A tyrosine on a loop stands out in this binding site, its aromatic ring lying beside a short helix with an alanine and leucine surface. The site belongs to an adhesin biosynthesis transcription regulatory protein from Gammaproteobacteria.

Target sequence: MRNLIQGGESVARFKLLLQLTKISSEGVQDALQDYLCKGYSDTASAALNGVQLSNFNRALHKLNDVAAIIEQIKDLDWQHLKSVK

The starting design is a 69-residue minibinder that meets the target with an N-terminal loop and two helices.

Starting sequence: SPLVNENGEYLEPNSPESLRLRIAILQDYLADYERRLNAGEGDPAWLRKQIADSREVIAKLERKLAAAQ

Computed backbone of the complex, before any changes:
């Protein structure tokens, strides 16, 4: 699951993913939360929070990259657990 | 980055100028969503949600604009 889905994240999971990025803009963070957790559209989320859509999309891409890395770590952990039996 | 005016100057986030620009930008996206829905392009359920969300946020920004003037 590489791409995070509009309205598809819990606030708790979103905040953990966000901690693994260098995203510091409060407006961008709030726009990402509105999109991923509340399910507002990308354009509506960006407009509501006063951020350029290009900046929002770049930040979302960083979160998708982090989520993909987390999935890879989970896959390795699963293989390790199977191998120690 | 904050939004910029026509001269490339950064806008204060809650200024009337910033709010007007954000409303205008979202109105352009809304018009494109409506055009695509009418043309049968893309997923109609997805487009209807984008239209509804866009209208909701425009209304919120318009109320903020009215309060700031």
């Amino acid at each position: 699951m590489r791409n995070l889905i509009q309205g598809g994240e819990s606030v708790a999971r979103f905040k953990l993913l966000l901690q693994l990025t260098k995203i510091s803009s409060e407006g961008v963070q709030d726009a990402l939360q509105d999109y991923l957790c509340k399910g507002y559209s990308d354009t509506a989320s960006a407009a509501l929070n006063g951020v350029q859509l290009s900046n929002f999309n770049r930040a979302l891409h960083k979160l998708n990259d982090v989520a993909a890395i987390i999935e890879q770590i989970k896959d390795l952990d699963w293989q390790h657990l199977k191998s120690v039996k | 980055s904050p939004l910029v005016n026509e001269n490339g100057e950064y806008l204060e986030p809650n200024s009337p100028e910033s709010l007007r620009l954000r409303i205008a930008i979202l109105q352009d996206y809304l018009a494109d969503y409506e055009r695509r829905l009418n043309a049968g392009e893309g997923d109609p359920a997805w487009l209807r949600k984008q239209i509804a969300d866009s209208r909701e946020v425009i209304a919120k920004l318009e109320r903020k604009l009215a309060a700031a003037q």

Each round makes swaps in the parent sequence, meaning the best binder so far. All structures and outcomes here are computed predictions, with nothing measured at the bench.

## Round 1

Problem: Would replacing the parent sequence with the S1L and L61W variant improve our hit?

Solution: No, it is a predicted setback. In the parent, the binder's Ser1 backbone hydrogen-bonds to target Asn55, and its Leu61, in helix 2, rests on target Ala47. With both side chains enlarged, the binder cannot be placed reliably.

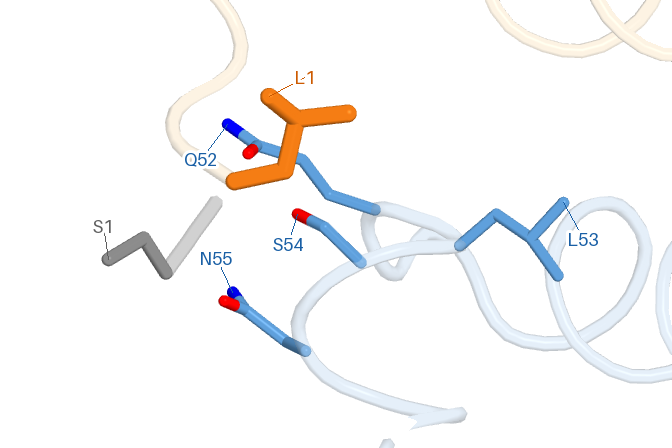
S1L is overlaid on the parent pose, with the old side chain gray, the new one orange and target residues Gln52 to Asn55 blue. The close-ups each come from a single predicted structure, whose polar contacts are dashed; the text follows the consensus of the predictions, so the two can differ.

## Round 2

Problem: Is binding lost with Y33L and E56P?

Solution: Yes, predicted binding declines, and no clear pose emerges. Leucine lacks the hydroxyl that binder Tyr33 offers target Thr43. Proline cannot reproduce binder Glu56's hydrogen bond to target Tyr40 and may also disturb helix 2.

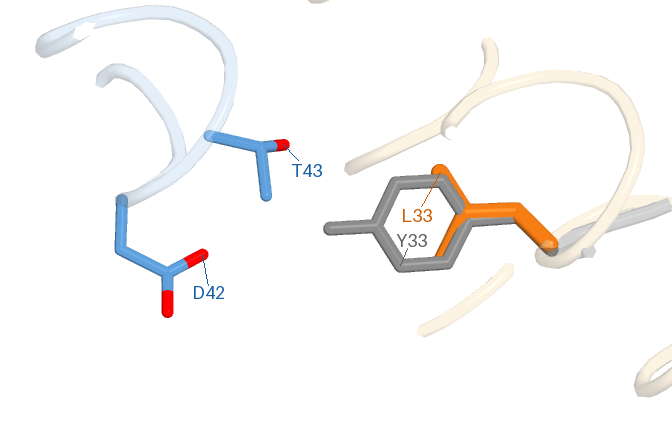
Y33L is overlaid on the parent pose beside target Asp42 and Thr43.

## Round 3

Problem: Where do L26F and L61S belong: stronger binder, weaker binder or no change?

Solution: Weaker binder, by prediction. Binder Leu26, in helix 1, lies against target Thr43, Ala44 and Ala47, and binder Leu61 also meets that last alanine. A ring may crowd the patch while serine covers too little, though the variant's placement is uncertain.

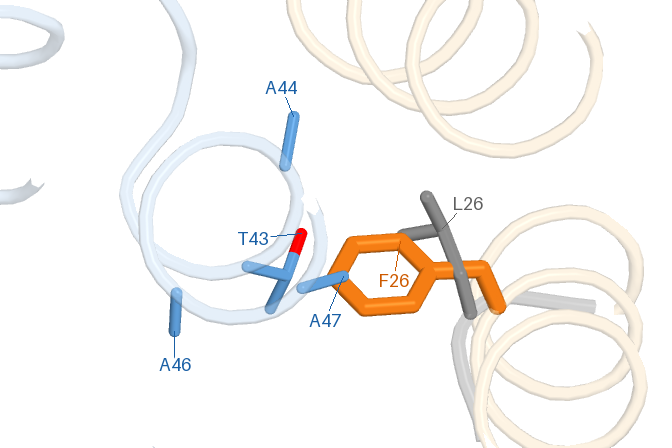
L26F is overlaid on the parent pose near target Thr43, Ala44 and Ala47.

## Round 4

Problem: How is binding affected by V4T and Y29E?

Solution: Positively, with a large predicted gain, so both swaps are kept. In binder helix 1, Tyr29 leans on target Thr43 and Leu53. Its replacement, glutamate, stays against that threonine and adds a hydrogen bond to it. In the binder's loop, Thr4 grazes target Gln52, where valine has no steady partner.

The new hydrogen bond may suit this polar end of the target helix, but the contacts do not fully explain the gain. Glutamate sits near the like-charged target Asp42, binder Tyr33 loses its bond to target Thr43, and binder Val57 leaves target Ala44. Neither swap can be credited alone.

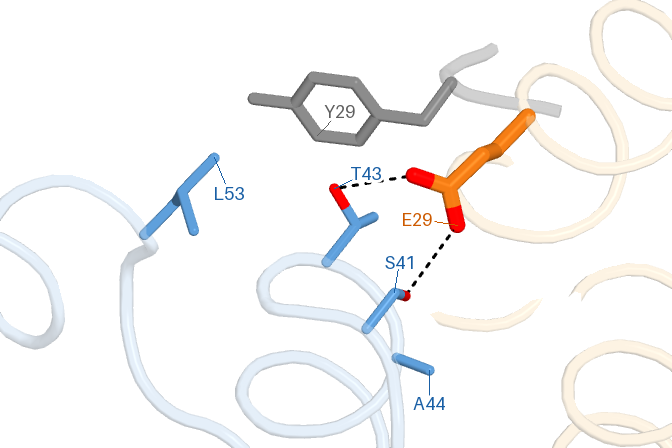
Y29E is shown with target Ser41, Thr43, Ala44 and Leu53.

## Round 5

Problem: Could you say whether P2E with L3F is a favourable change for binding?

Solution: Yes, it is predicted to be favourable, and both loop swaps join the parent sequence. Binder Pro2 offers only a backbone hydrogen bond to target Gln52. Glutamate pairs backbone to backbone with target Gly50, lies along target Val51, Gln52 and Asn55, and hydrogen-bonds to the target's Gln52 backbone and Asn55.

Binder Phe3 covers target Gly50, Val51 and Gln52, where leucine reaches only the last. Binder Ser1 also settles on target Gly50, while binder Leu26 leaves target Thr43. Plausibly, removing proline frees the backbone to follow the target loop, and the flat ring suits the open surface at glycine.

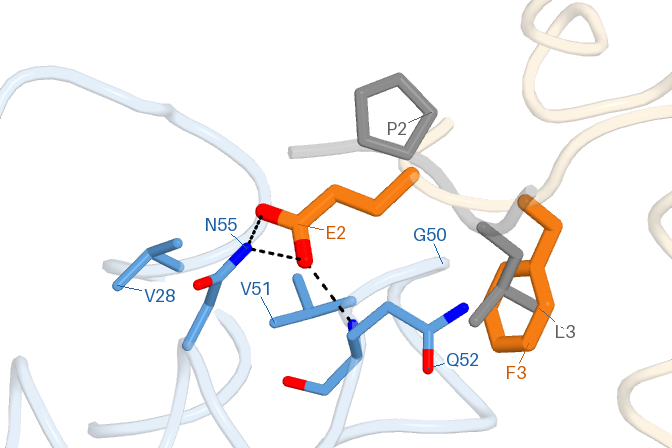
P2E and L3F are shown with target Gly50, Val51, Gln52 and Asn55.

## Round 6

Problem: Would R22Y and K49Y likely compromise the binder's hold?

Solution: Yes, the predicted hold is far weaker. Binder Arg22, in helix 1, hydrogen-bonds to the target backbone at Ala47 and Leu48, whereas tyrosine bonds at target Val51 and Leu53. The bond from binder position 49 moves from target Gly39 to Lys38. The pose shifts, costing the binder's loop contacts with target Gly50 and Val51.

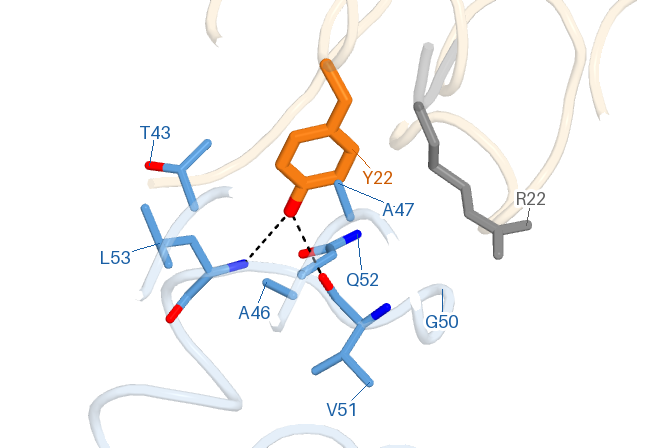
R22Y is shown with target Thr43, Ala47, Val51 and Leu53.

## Round 7

Problem: Would adopting K49S and V57L improve our hit?

Solution: No, it is a large predicted setback, without a dependable pose. In binder helix 2, Lys49 reaches the target's Gly39 backbone, and Val57 nestles against target Tyr40 and Leu48. Serine may be too short for the first role, or leucine too bulky for the second.

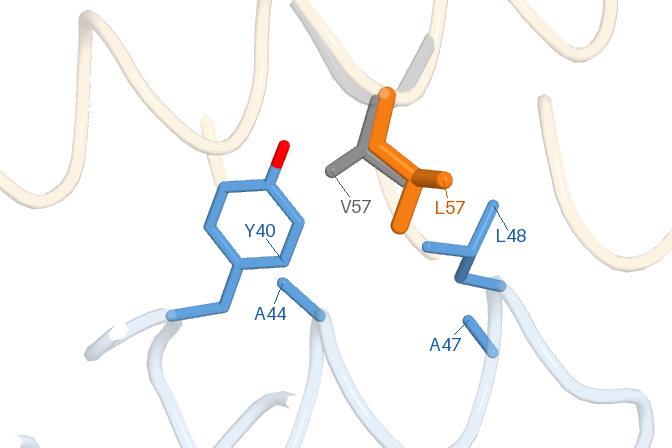
V57L is overlaid on the parent pose near target Tyr40 and Leu48.

## Round 8

Problem: Is binding lost with E2D and L61K?

Solution: Yes, predicted binding falls sharply, and the pose is unresolved. Aspartate keeps binder Glu2's charge but may lack its reach toward target Gln52 and Asn55. Lysine puts a charge where binder Leu61 now makes a nonpolar contact with target Leu48.

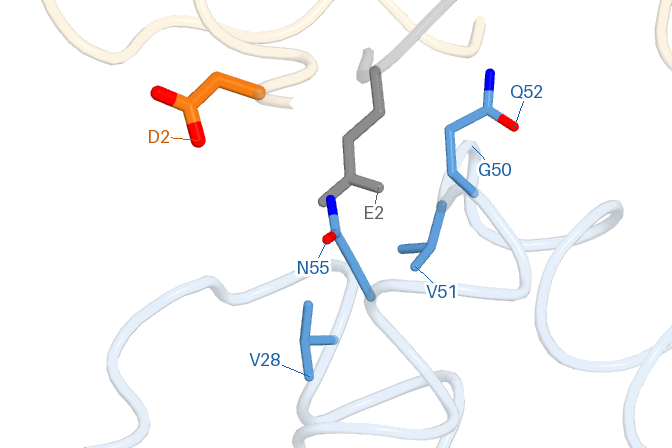
E2D is overlaid on the parent pose near target Gly50, Gln52 and Asn55.

## Round 9

Problem: Do E29L and K49N give a stronger binder, a weaker binder or no change?

Solution: A much weaker binder is predicted, with no trustworthy placement. In the parent, binder Glu29 hydrogen-bonds to both Ser41 and Thr43 of the target, which a leucine side chain cannot do. Asparagine may fall short of target Gly39, the partner of binder Lys49.

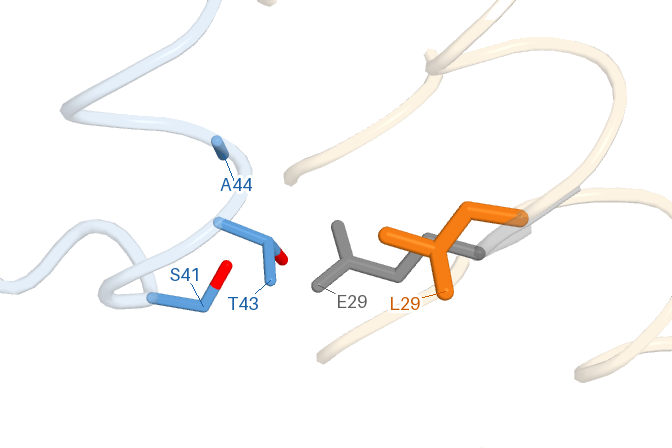
E29L is shown with target Ser41, Thr43 and Ala44.

## Round 10

Problem: How is binding affected by R22A and L26E?

Solution: Negatively, the prediction says. Alanine gives up binder Arg22's bonds to the target backbone and only brushes target Ala47. Glutamate skims target Ser41 and Ala44, probably a poor substitute for leucine's nonpolar fit on target Ala44 and Ala47. The binder shifts, bringing its Pro13 onto target Gly50 and Val51 as its Glu2 loses contacts there.

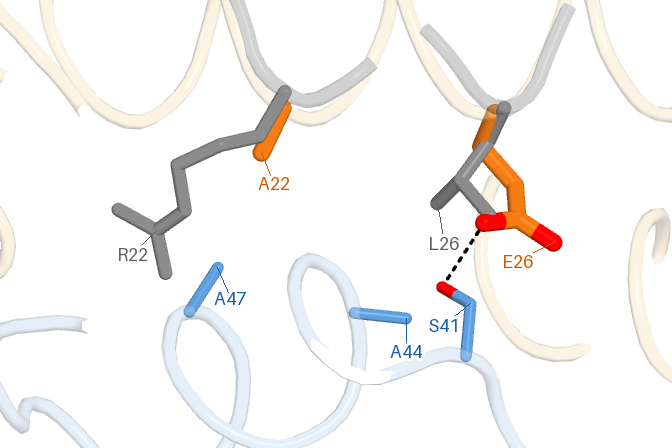
R22A and L26E are shown near target Ser41, Ala44 and Ala47, with the parent overlaid on the new pose.

## Round 11

Problem: Could you say whether E2Q with E56L is favourable for binding?

Solution: No, it is predicted to be unfavourable. Binder Gln2 retains glutamate's contacts. Binder Leu56 still touches target Tyr40 but loses the hydrogen bond to it, as does binder Lys60, which now lies near the like-charged target Lys38. This suggests the tyrosine prefers polar partners, although neither swap is tested alone.

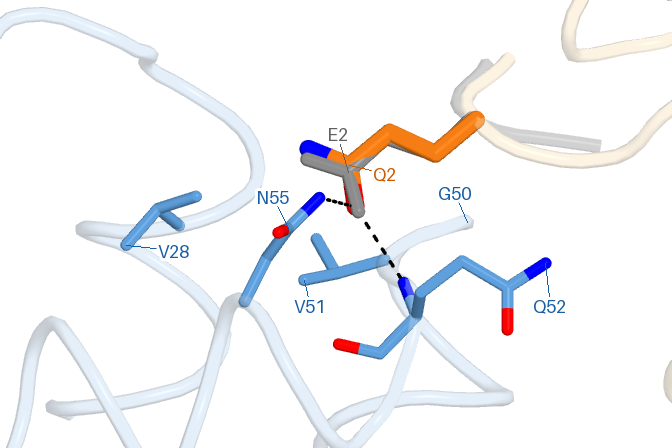
E2Q is shown with target Gly50, Val51, Gln52 and Asn55.

## Round 12

Problem: Would R22Q and E29F likely compromise the binder's hold?

Solution: Yes, severely in the prediction, which settles on no pose. Glutamine is shorter than binder Arg22 and may miss the target backbone at Ala47 and Leu48. Phenylalanine cannot supply binder Glu29's hydrogen bonds to target Ser41 and Thr43.

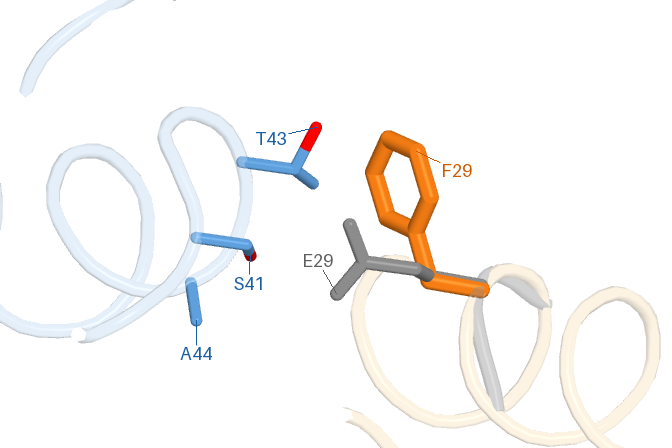
E29F is overlaid on the parent pose near target Ser41, Thr43 and Ala44.

## Round 13

Problem: Would moving to the E29Q and Q50Y variant improve our hit?

Solution: No, it is a major predicted setback, and the pose is doubtful. Glutamine matches binder Glu29 in size but lacks the charge, perhaps making it a poorer partner for target Ser41 and Thr43. Alternatively, tyrosine may disrupt the hydrogen bond from Gln50, in binder helix 2, to target Gln6.

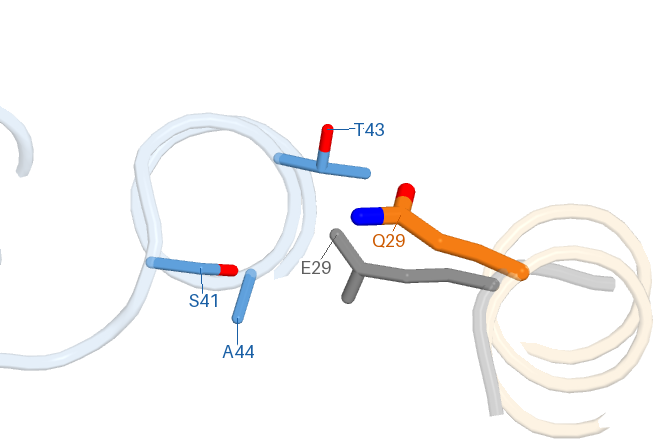
E29Q is overlaid on the parent pose near target Ser41, Thr43 and Ala44.

## Round 14

Problem: Is binding lost with I25S and L61M?

Solution: Yes, computed binding declines. Serine loses binder Ile25's light touch on target Thr43, while binder Met61 keeps target Leu48 and adds Ala47. Farther away, the binder's Ser1 and Glu2 lose contacts around target Gly50 and Val51. That may outweigh the added packing, though its cause is unclear.

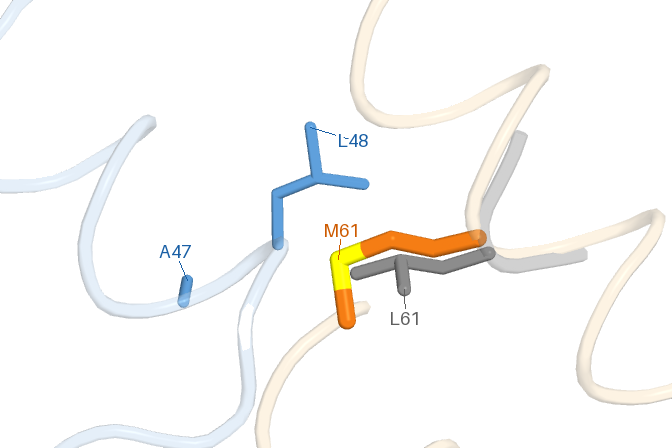
L61M is shown with target Ala47 and Leu48.

## Round 15

Problem: Which bin fits E2Y with L26K: stronger binder, weaker binder or no change?

Solution: Weaker binder, by a wide predicted margin and with no reliable pose. Tyrosine may not fit where binder Glu2 follows the target from Gly50 to Asn55. Lysine brings a charge to binder Leu26's nonpolar seat on target Ala44 and Ala47.

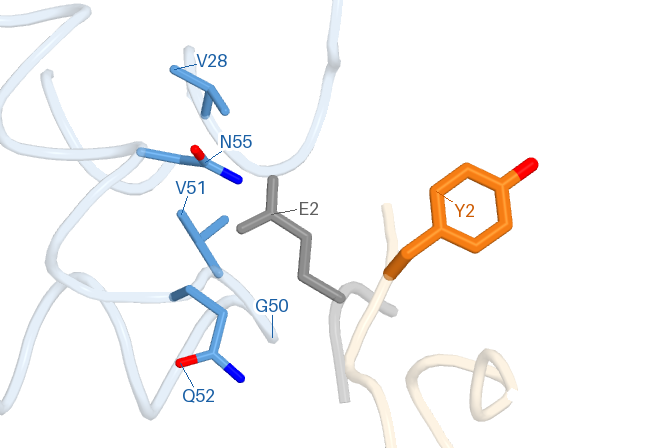
E2Y is overlaid on the parent pose near target Gly50, Gln52 and Asn55.

## Round 16

Problem: How is binding affected by R22K and K49N?

Solution: Very negatively, by prediction, leaving the pose undetermined. Lysine preserves binder Arg22's charge but lacks the branched tip that probably lets it bridge the target backbone at Ala47 and Leu48. Asparagine again shortens the binder's reach toward target Gly39.

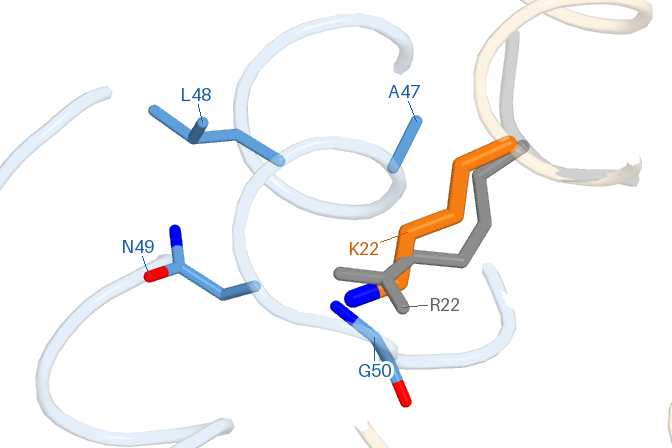
R22K is overlaid on the parent pose near target Ala47 to Gly50.

## Round 17

Problem: Would K49T and D53L likely compromise the binder's hold?

Solution: Yes, the modelled hold loosens greatly. In binder helix 2, Thr49 loses the bond to target Gly39, while Leu53 rests on target Tyr40 as aspartate does. Binder Glu29 also loses its bond to target Thr43, and binder Lys60 nears target Lys38. Lost hydrogen bonds and charge repulsion may both contribute.

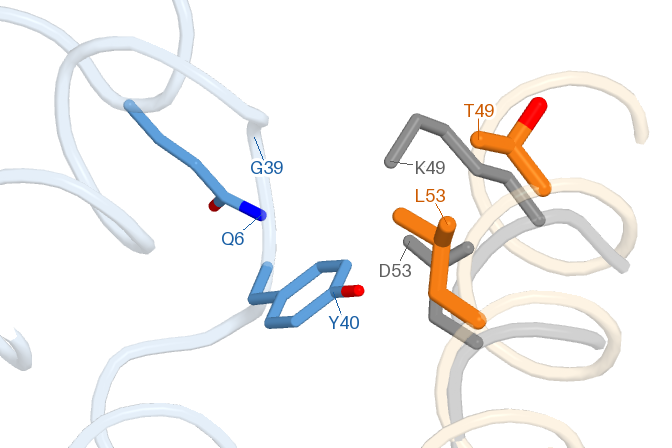
D53L and K49T are shown with target Gln6, Gly39 and Tyr40.

## Round 18

Problem: Could you say whether E29D with Q50E is a favourable change?

Solution: No, the prediction is unfavourable. Binder Glu50 keeps the bond to target Gln6. Binder Asp29 holds target Thr43 and is no longer close to target Asp42, but it loses target Ser41, perhaps through its shorter reach. The pose shifts, and the binder's loop trades contacts at target Gly50 and Val51 for others at Gln52 and Ser25.

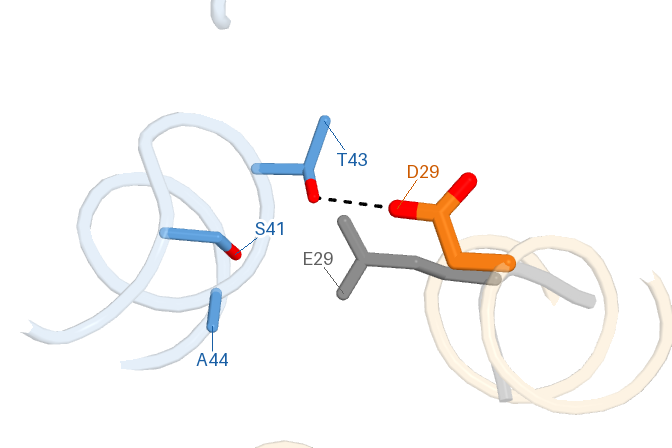
E29D is shown with target Ser41, Thr43 and Ala44.

## Round 19

Problem: Would taking up I25V and L26R improve our hit?

Solution: No, it is a large predicted setback. The binder adopts a different pose, with its position 25 moving from target Thr43 to Tyr40 and Leu48. Binder Arg26 abandons leucine's alanine patch, forming a salt bridge with target Asp34 and a hydrogen bond to target Asn49, close to the like-charged target Lys38. These contacts apparently cannot make up for the original fit.

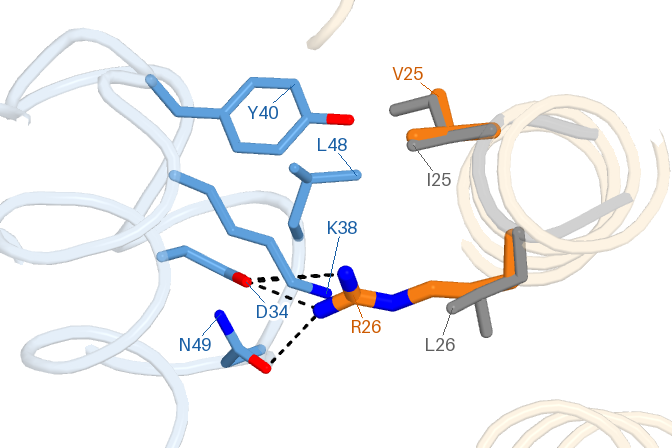
L26R and I25V are shown near target Asp34, Lys38, Tyr40, Leu48 and Asn49, with the parent overlaid on the new pose.

## What the predictions favour

The best design comes from round 5. It carries P2E, L3F, V4T and Y29E and is predicted to bind far better than the start.

Final sequence: SEFTNENGEYLEPNSPESLRLRIAILQDELADYERRLNAGEGDPAWLRKQIADSREVIAKLERKLAAAQ

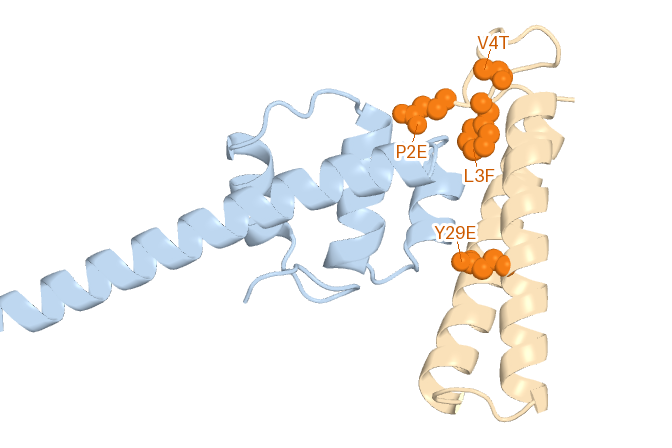
The final complex shows the target in pale blue and the binder in pale orange, with side chains that differ from the start as orange spheres.

Because the swaps come in pairs, preferences at single positions are inferences. In the binder's loop, the predictions favour a long polar residue at 2 and an aromatic one at 3, laid along target Gly50 to Gln52. In binder helix 1, they favour arginine at 22 for the target's backbone, leucine at 26 for its alanine patch, and glutamate at 29 for its Ser41 and Thr43.

In binder helix 2, they favour a long hydrogen-bond donor such as Lys49 for target Gly39, polar Glu56 and Lys60 around target Tyr40, and nonpolar Val57 and Leu61 against target Leu48. They argue against putting charges on the target's nonpolar patches, shortening the side chains that reach for hydrogen bonds, or gaining new contacts at the cost of the loop's fit on target Gly50 and Val51.